Minibinder design review: a ubiquinol-cytochrome C chaperone from Euryhalocaulis

The binder covers a largely helical surface of the Euryhalocaulis ubiquinol-cytochrome C chaperone, where leucine, methionine and phenylalanine side chains lie among charged residues and short loops. All structures here are predictions, and each verdict on binding is computed from them rather than measured.

The target sequence, which may be a single domain, is: MAIFGLFKPRKPRPEQRLYESVLSAARNPAFYDEGGADDTVDGRFEILALHMAIAYRRLNALDEAFAQAFFDAFVKDMDVNLRELGVGDARFGKKMKHIVQSLYGRIQAYGSALGDADEEAVRAVLTRNGGDVIGAAGLDGFPRYALAADREIGAAPIEAFSSADLPWPDAAGACVKA

The starting binder, with 74 residues and three helices, is: MSKDEKRLKKYEKEYKEHKEEIERLKKELEEAEDDDDDDDDIPDKIVDRIIDLVLALRLPPGPDSPPMKKLEAQ

Folding the sequences together gives this model.
């Protein structure tokens, strides 16, 4: 509640800015080009989960509290949007818990595969999580994109996270190889 | 019309359609809640659908696609 009416210039917290930047990277249209991800809620969620996994994994190695706050920013974003729509009773909370658990599970699975630097392991996770919403070009190219992103972001200092300026690779290359 | 303009118009239409469907589903949920029937499957499916639509509104592709916050706070 902005009782003083003065929270208009309130700067977003670093974890909120980071979350918004990761969301923006995941919304790149190139991931939805022919043979990539389906432009459906499930396809969109999978691409977000992949990006969050990369950012989370690398941030968590630097600052566990910041990584937790970053993950919690997704939950807060959904809660705000549900409340603004006038929905938010216990049934919505229960279903949101399942979505949050699913996101966390995806983050851990992608994170493990990325930690092994194993393109086939990343592809296997992508296939398991999103095989019915990711086409052949995406299954081919998204693991390479993810490993490139993991390398670039893994070399980034904590300031790249706190300024929300992560070095995501060019998404246009993610669907190049047929 | 440019590729970016076509994409923006597509997601503006999607936003409007999803908002209308959410309002329809909220009404259906109220009607299901007023029923003394113990069938919980219908309200759960309505809740699932609303959440899916909210996610879809938040995640449209494109850097100039309207985020849910930019188009309307409801």
């Amino acid at each position: 509640m902005a009782i003083f009416g003065l929270f208009k210039p309130r700067k977003p917290r670093p974890e909120q800015r980071l979350y918004e930047s990761v969301l923006s990277a995941a919304r790149n249209p190139a991931f939805y080009d022919e043979g990539g991800a389906d432009d459906t809620v499930d396809g969109r969620f999978e691409i977000l989960a992949l990006h969050m996994a990369i950012a989370y994994r690398r941030l968590n190695a630097l600052d566990e509290a910041f990584a937790q706050a970053f993950f919690d920013a997704f939950v807060k974003d959904m809660d705000v949007n549900l409340r603004e729509l006038g929905v938010g009773d216990a049934r919505f909370g229960k279903k949101m818990k399942h979505i949050v658990q699913s996101l966390y599970g995806r983050i851990q699975a992608y994170g493990s595969a990325l930690g092994d630097a194993d393109e086939e392991a990343v592809r296997a996770v992508l296939t398991r999580n999103g095989g019915d919403v990711i086409g052949a070009a995406g299954l081919d190219g998204f693991p390479r994109y993810a490993l490139a992103a993991d390398r670039e972001i893994g070399a980034a200092p904590i300031e790249a996270f706190s300024s929300a300026d992560l070095p995501w690779p060019d998404a246009a290359g993610a669907c190049v190889k047929a | 019309m440019s590729k970016d303009e076509k994409r923006l118009k597509k997601y503006e239409k999607e936003y409007k359609e999803h908002k209308e469907e959410i309002e329809r589903l909220k009404k259906e949920l109220e009607e299901a809640e007023d029923d003394d029937d113990d069938d919980d499957d219908i309200p759960d499916k309505i809740v699932d659908r609303i959440i899916d639509l909210v996610l879809a509104l938040r995640l449209p592709p494109g850097p100039d696609s309207p985020p849910m916050k930019k188009l309307e706070a409801q």

The binder's second helix lies across target Val41, Met78, Leu82 and Phe92. Its first helix reaches target Pro29, Asp39, Arg44, Leu85 and Arg91, and the loop after the second helix passes target Arg27. Each mutant is made from, and compared with, the best design so far, called the baseline. All changes are in the binder.

For the E14R+L29I+M68Y+A73K mutant, we'd expect binding to be far weaker than the baseline's. Glu14 in the first helix forms a salt bridge with target Arg44, whereas arginine brings a like charge and finds no stable partner. Ile29 only grazes target Phe92, which leucine rests against, and positions 68 and 73 in the third helix stay off the interface. The binder settles differently, losing first-helix contacts with target Pro29 and Asp39. The charge reversal is a plausible cause, though it is not tested alone. The baseline stays.

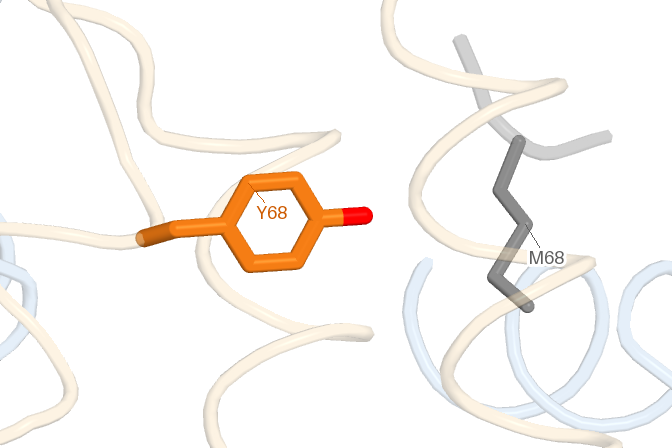
M68Y, with the old binder overlaid on the new pose and no target residue near enough to draw; close-ups show old side chains in gray, new ones in orange and target residues in blue. In every panel, a dashed line is a polar contact in that particular model; the text counts only contacts that most of the models share.

The short version for V47W: binding is predicted to be worse. Val47 in the second helix sits against target Arg91, Phe92 and Lys95. Tryptophan keeps Arg91 and reaches Val87 but leaves the other two. Binder Leu29 also loses Phe92, and binder Glu33 loses its salt bridge to Arg91. The large ring probably fits poorly here and disturbs its neighbors, so valine stays.

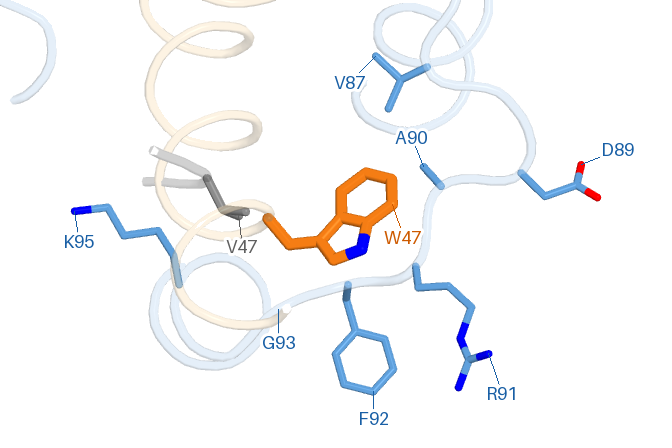
V47W beside target Val87, Arg91, Phe92 and Lys95.

In the S65E mutant, predicted recognition of the target is about equal to the baseline's. Ser65, in the loop after the second helix, touches target Arg27. Glutamate instead lies against target Asn28 and hydrogen-bonds to its backbone. This looks like an even trade, and it is not kept.

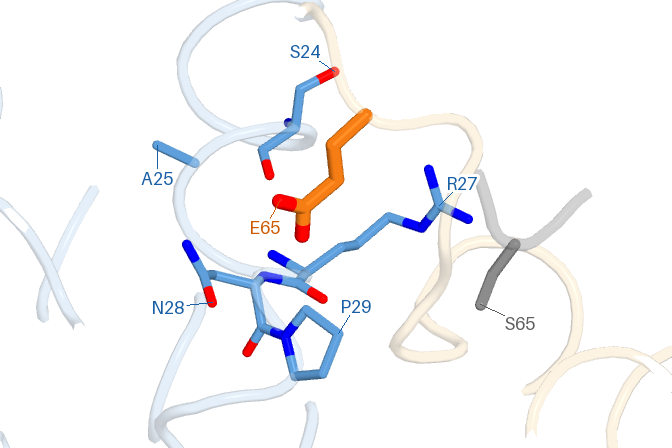
S65E near target Arg27, Asn28 and Pro29, with the old binder overlaid on the new pose.

With V47A+P60L+E72Y in place, the target is predicted to be engaged better than by the baseline. Ala47 keeps target Arg91 and Phe92 while giving up Lys95. Leu60 preserves proline's backbone hydrogen bond to target Arg27, and position 72 has no lasting contact before or after. Elsewhere, binder Arg7 gains a salt bridge to target Asp33 and a hydrogen bond to the Pro29 backbone. A smaller residue at 47 may let the helix seat more comfortably, but the credit belongs to the group, which becomes the baseline.

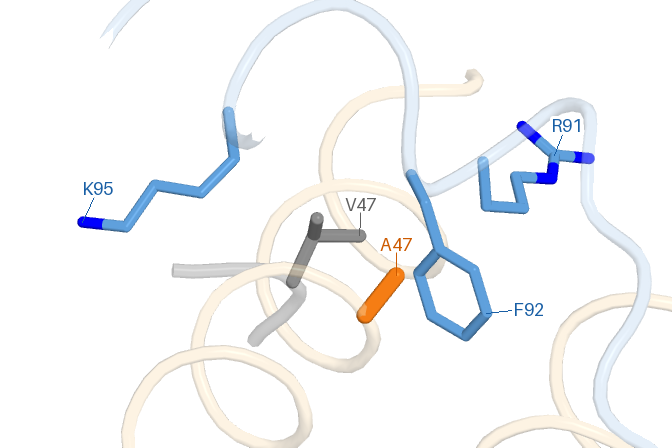
V47A beside target Arg91, Phe92 and Lys95.

For R58L, we'd expect binding on par with the baseline's. Arg58, late in the second helix, forms salt bridges with target Glu20 and Asp77 but also lies near the positive Arg27. Leucine replaces all this with close contact against target Leu23, Asp77 and Met78. Added packing and relief from repulsion may offset the lost bridges. Arginine stays.

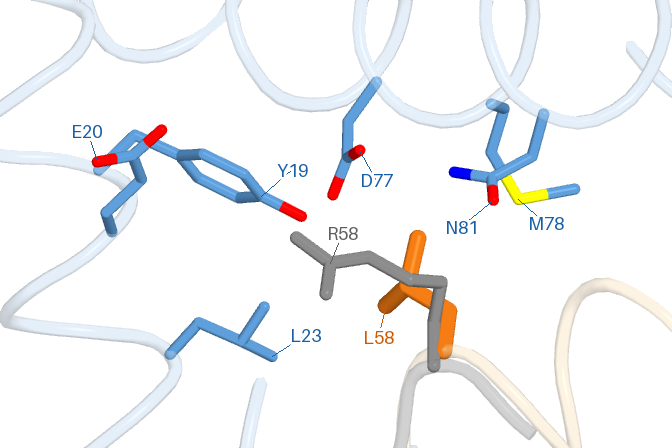
R58L among target Glu20, Leu23, Asp77 and Met78.

The prediction for E33L+A56G+R58I, in short: likely no change in binding. Leu33 in the first helix gives up glutamate's salt bridge and only brushes target Arg91. Gly56 in the second helix loses alanine's contact with target Val41 but keeps the backbone hydrogen bond to Arg44, which needs no side chain. Ile58 trades its salt bridges for contact with target Leu23, Asp77, Met78 and Asn81, again suggesting that this site accepts a hydrophobic residue. None of the three is carried forward.

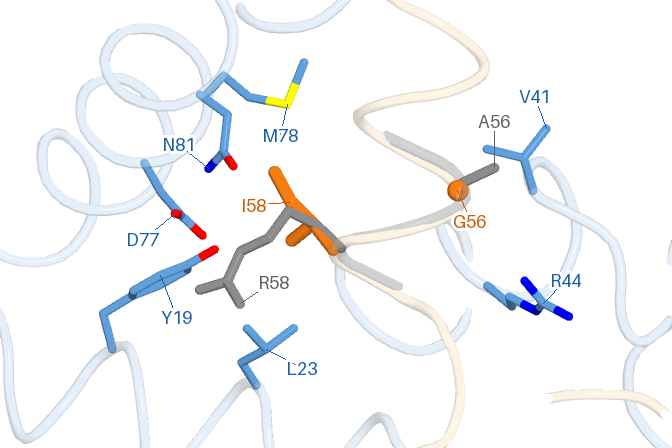
R58I and A56G with target Leu23, Val41, Arg44, Asp77, Met78 and Asn81.

In the K10R mutant, modelled recognition matches the baseline's. Lysine and arginine at this first-helix position both form a salt bridge with target Asp39, so either positive group appears to serve. Lysine stays.

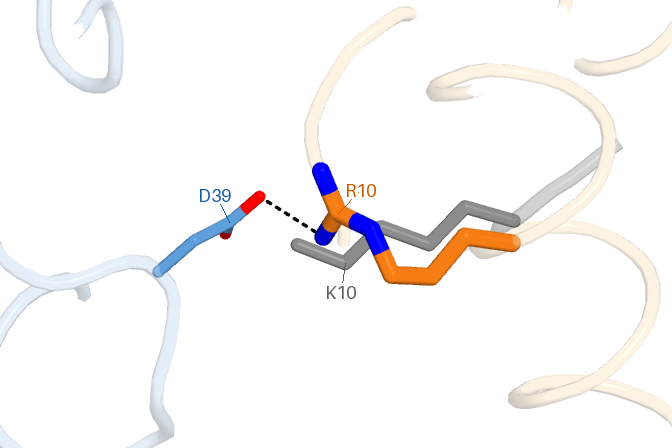
K10R beside target Asp39.

With R7L in place, the target is expected to be engaged better than by the baseline. Arg7, early in the first helix, touches target Pro29, hydrogen-bonds to the backbones of Pro29 and Tyr32, and pairs with Asp33. Leucine keeps only the Pro29 contact, and a few contacts elsewhere disappear too, including the bond from binder Leu60 to target Arg27. The contacts alone don't explain the gain, although a nonpolar side chain may suit the proline ring better than a flexible, charged one. R7L joins the baseline.

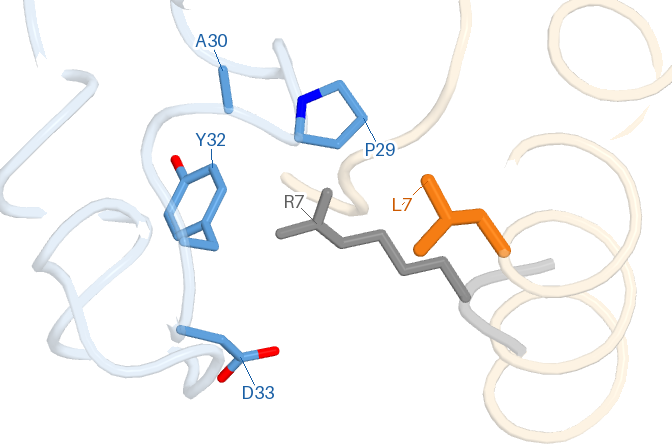
R7L near target Pro29, Tyr32 and Asp33.

For Y15F+A32V+D38G+S65T, we'd expect stronger binding than the baseline's. Positions 15 and 32 are in the first helix, and 38 and 65 are in loops. None holds a stable contact with the target in either the baseline or the mutant, so the contacts offer no explanation. An effect on the binder's own shape is possible. All four changes are carried forward together.

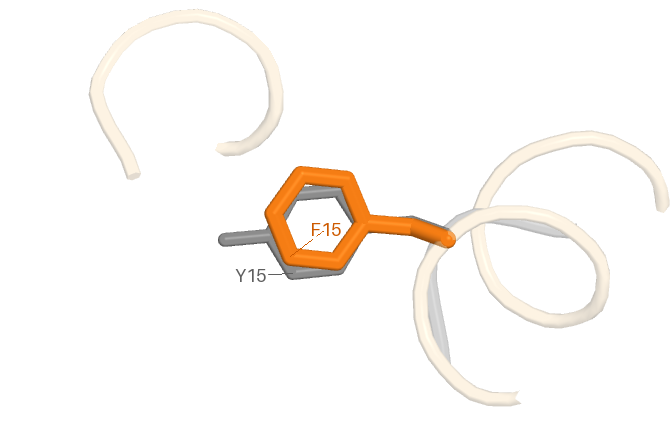
Y15F, with no target residue near enough to draw.

The short version for L7I+L55N+A56D+P61D: predicted binding is far worse. Ile7 still meets target Pro29. Leu55 in the second helix nestles among target Val41, Phe74 and Met78, whereas asparagine keeps only Met78. Asp56 retains Val41 and meets target Arg44 through a salt bridge in place of the backbone hydrogen bond. In the loop, Pro61 rests against target Tyr32 and Arg44, but aspartate leaves both and hardly reaches Arg27. The binder repositions, and its Ile22 and Lys26 lose their packing against target Leu85. Putting polar groups where nonpolar ones fit is a likely cause, though no change is isolated. The baseline stands.

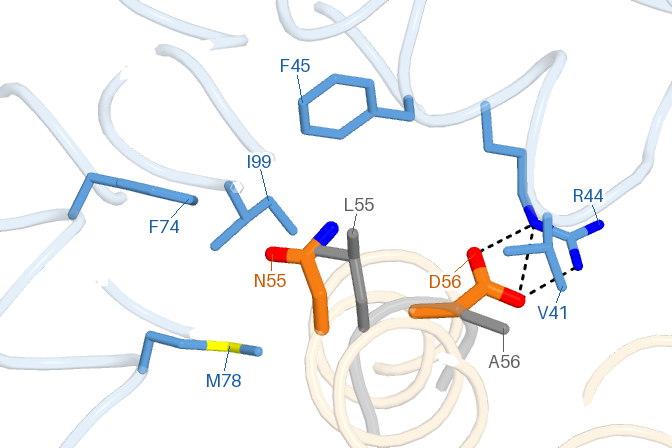
L55N and A56D with target Val41, Arg44, Phe74 and Met78.

In the I51V mutant, computed recognition is about the same as the baseline's. Ile51, midway along the second helix, contacts target Leu82, Phe92, Lys95 and Met96. Valine, one carbon shorter, loses only Met96, so the remaining hydrophobic contact seems sufficient. Isoleucine stays.

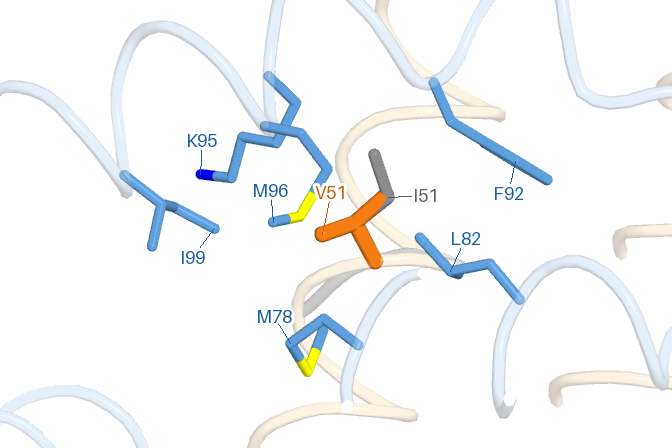
I51V among target Leu82, Phe92, Lys95 and Met96.

With E30K in place, the target should be engaged about as well as by the baseline, according to the prediction. Neither side chain at this first-helix position has a regular partner on the target, which probably explains why reversing the charge matters little. The change is dropped.

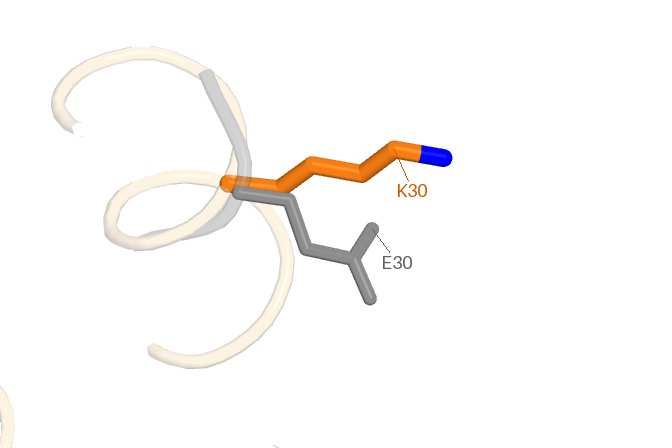
E30K, with no target residue within drawing distance.

For I42K, we'd expect binding level with the baseline's. Position 42 lies near the start of the second helix, and neither the nonpolar isoleucine nor the charged lysine engages the target. The baseline is unchanged.

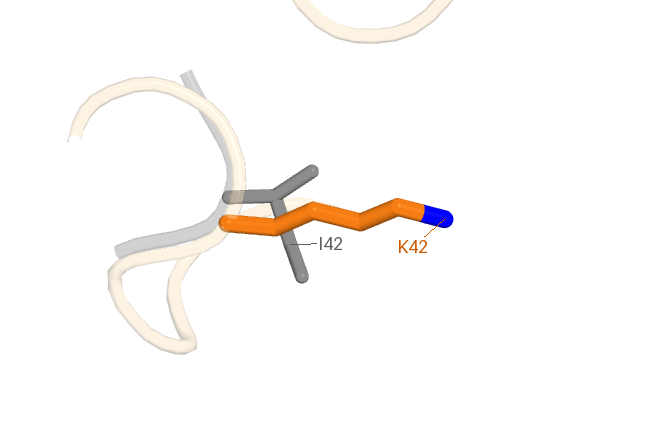
I42K, with no target residue close enough to show.

The prediction for D41E, in short: likely no change in binding. This change, also at the start of the second helix, lengthens an acidic side chain by one carbon without finding a target partner. Aspartate stays.

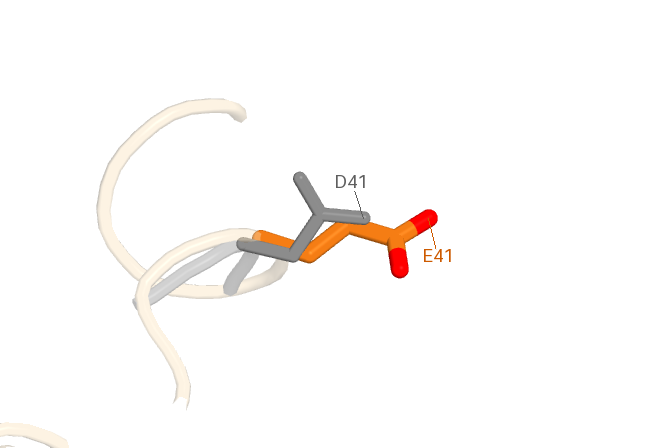
D41E, with no target residue near enough to appear.

In the A47F+L55I+P63K mutant, predicted recognition is poorer than in the baseline. Phe47 keeps target Arg91 and Phe92 and adds Val87, but binder Ile50 and Ile51 both lose Phe92. This echoes the disturbance around Trp47. Ile55 keeps target Val41 and Met78 but misses Phe74, perhaps because it branches closer to the backbone than leucine does. Loop position 63 only skims target Pro29 with either residue. Crowding at 47 and a looser fit at 55 could both contribute, and the mutant is set aside.

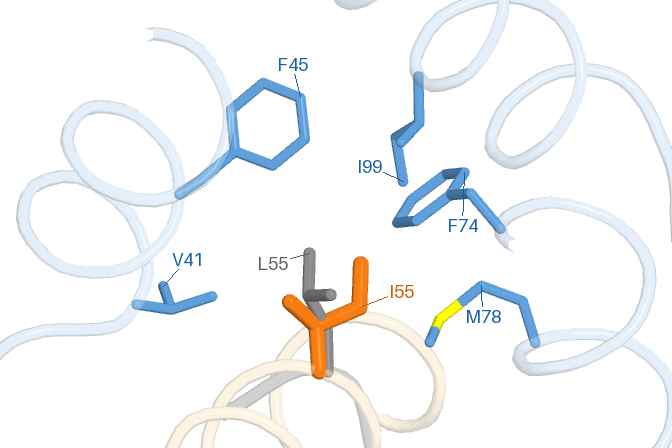
L55I among target Val41, Phe74 and Met78.

The best design overall carries R7L+Y15F+A32V+D38G+V47A+P60L+S65T+E72Y. It is predicted to bind far better than the starting binder, and its interface is modelled with confidence. In this model Tyr72, which had no lasting contact when introduced, rests against target Arg27.

Its sequence is: MSKDEKLLKKYEKEFKEHKEEIERLKKELEEVEDDDDGDDDIPDKIADRIIDLVLALRLLPGPDTPPMKKLYAQ

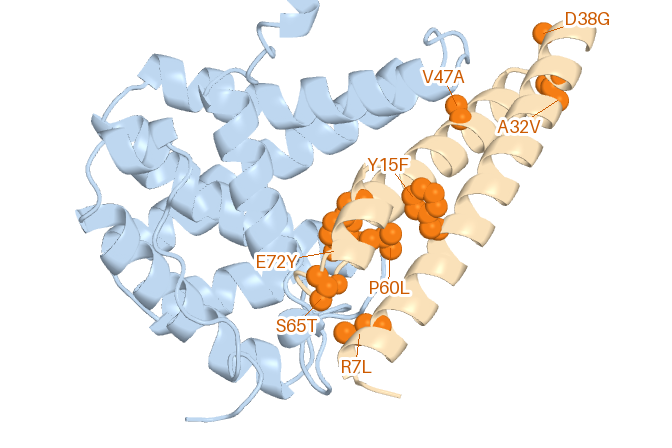
The whole final complex, with the target in pale blue, the binder in pale orange and side chains that differ from the start as orange spheres.

The predictions favor a binder with a nonpolar face along its second helix. Ile50, Ile51 and Val54 together cover target Met78, Leu82, Phe92 and Met96, with valine tolerated at 51. Leu55 fits among target Val41, Phe74 and Met78, and Leu59 meets Phe45 and Leu48. Position 47 seems best kept small beside target Arg91 and Phe92, while 58 accepts arginine, leucine or, in combination, isoleucine. Beyond that helix, the favored design holds binder Pro61 against target Tyr32 and Ile22 against Leu85, with leucine preferred to arginine at 7 over target Pro29. It also matches charges, with a positive residue at 10 for target Asp39 and glutamate at 14 for target Arg44.

The clearest thing to avoid is a bulky aromatic at 47. Arginine at 14, asparagine or isoleucine at 55, and aspartate at 56 or 61 also deserve caution, although each is seen only alongside other changes in a mutant predicted to bind worse.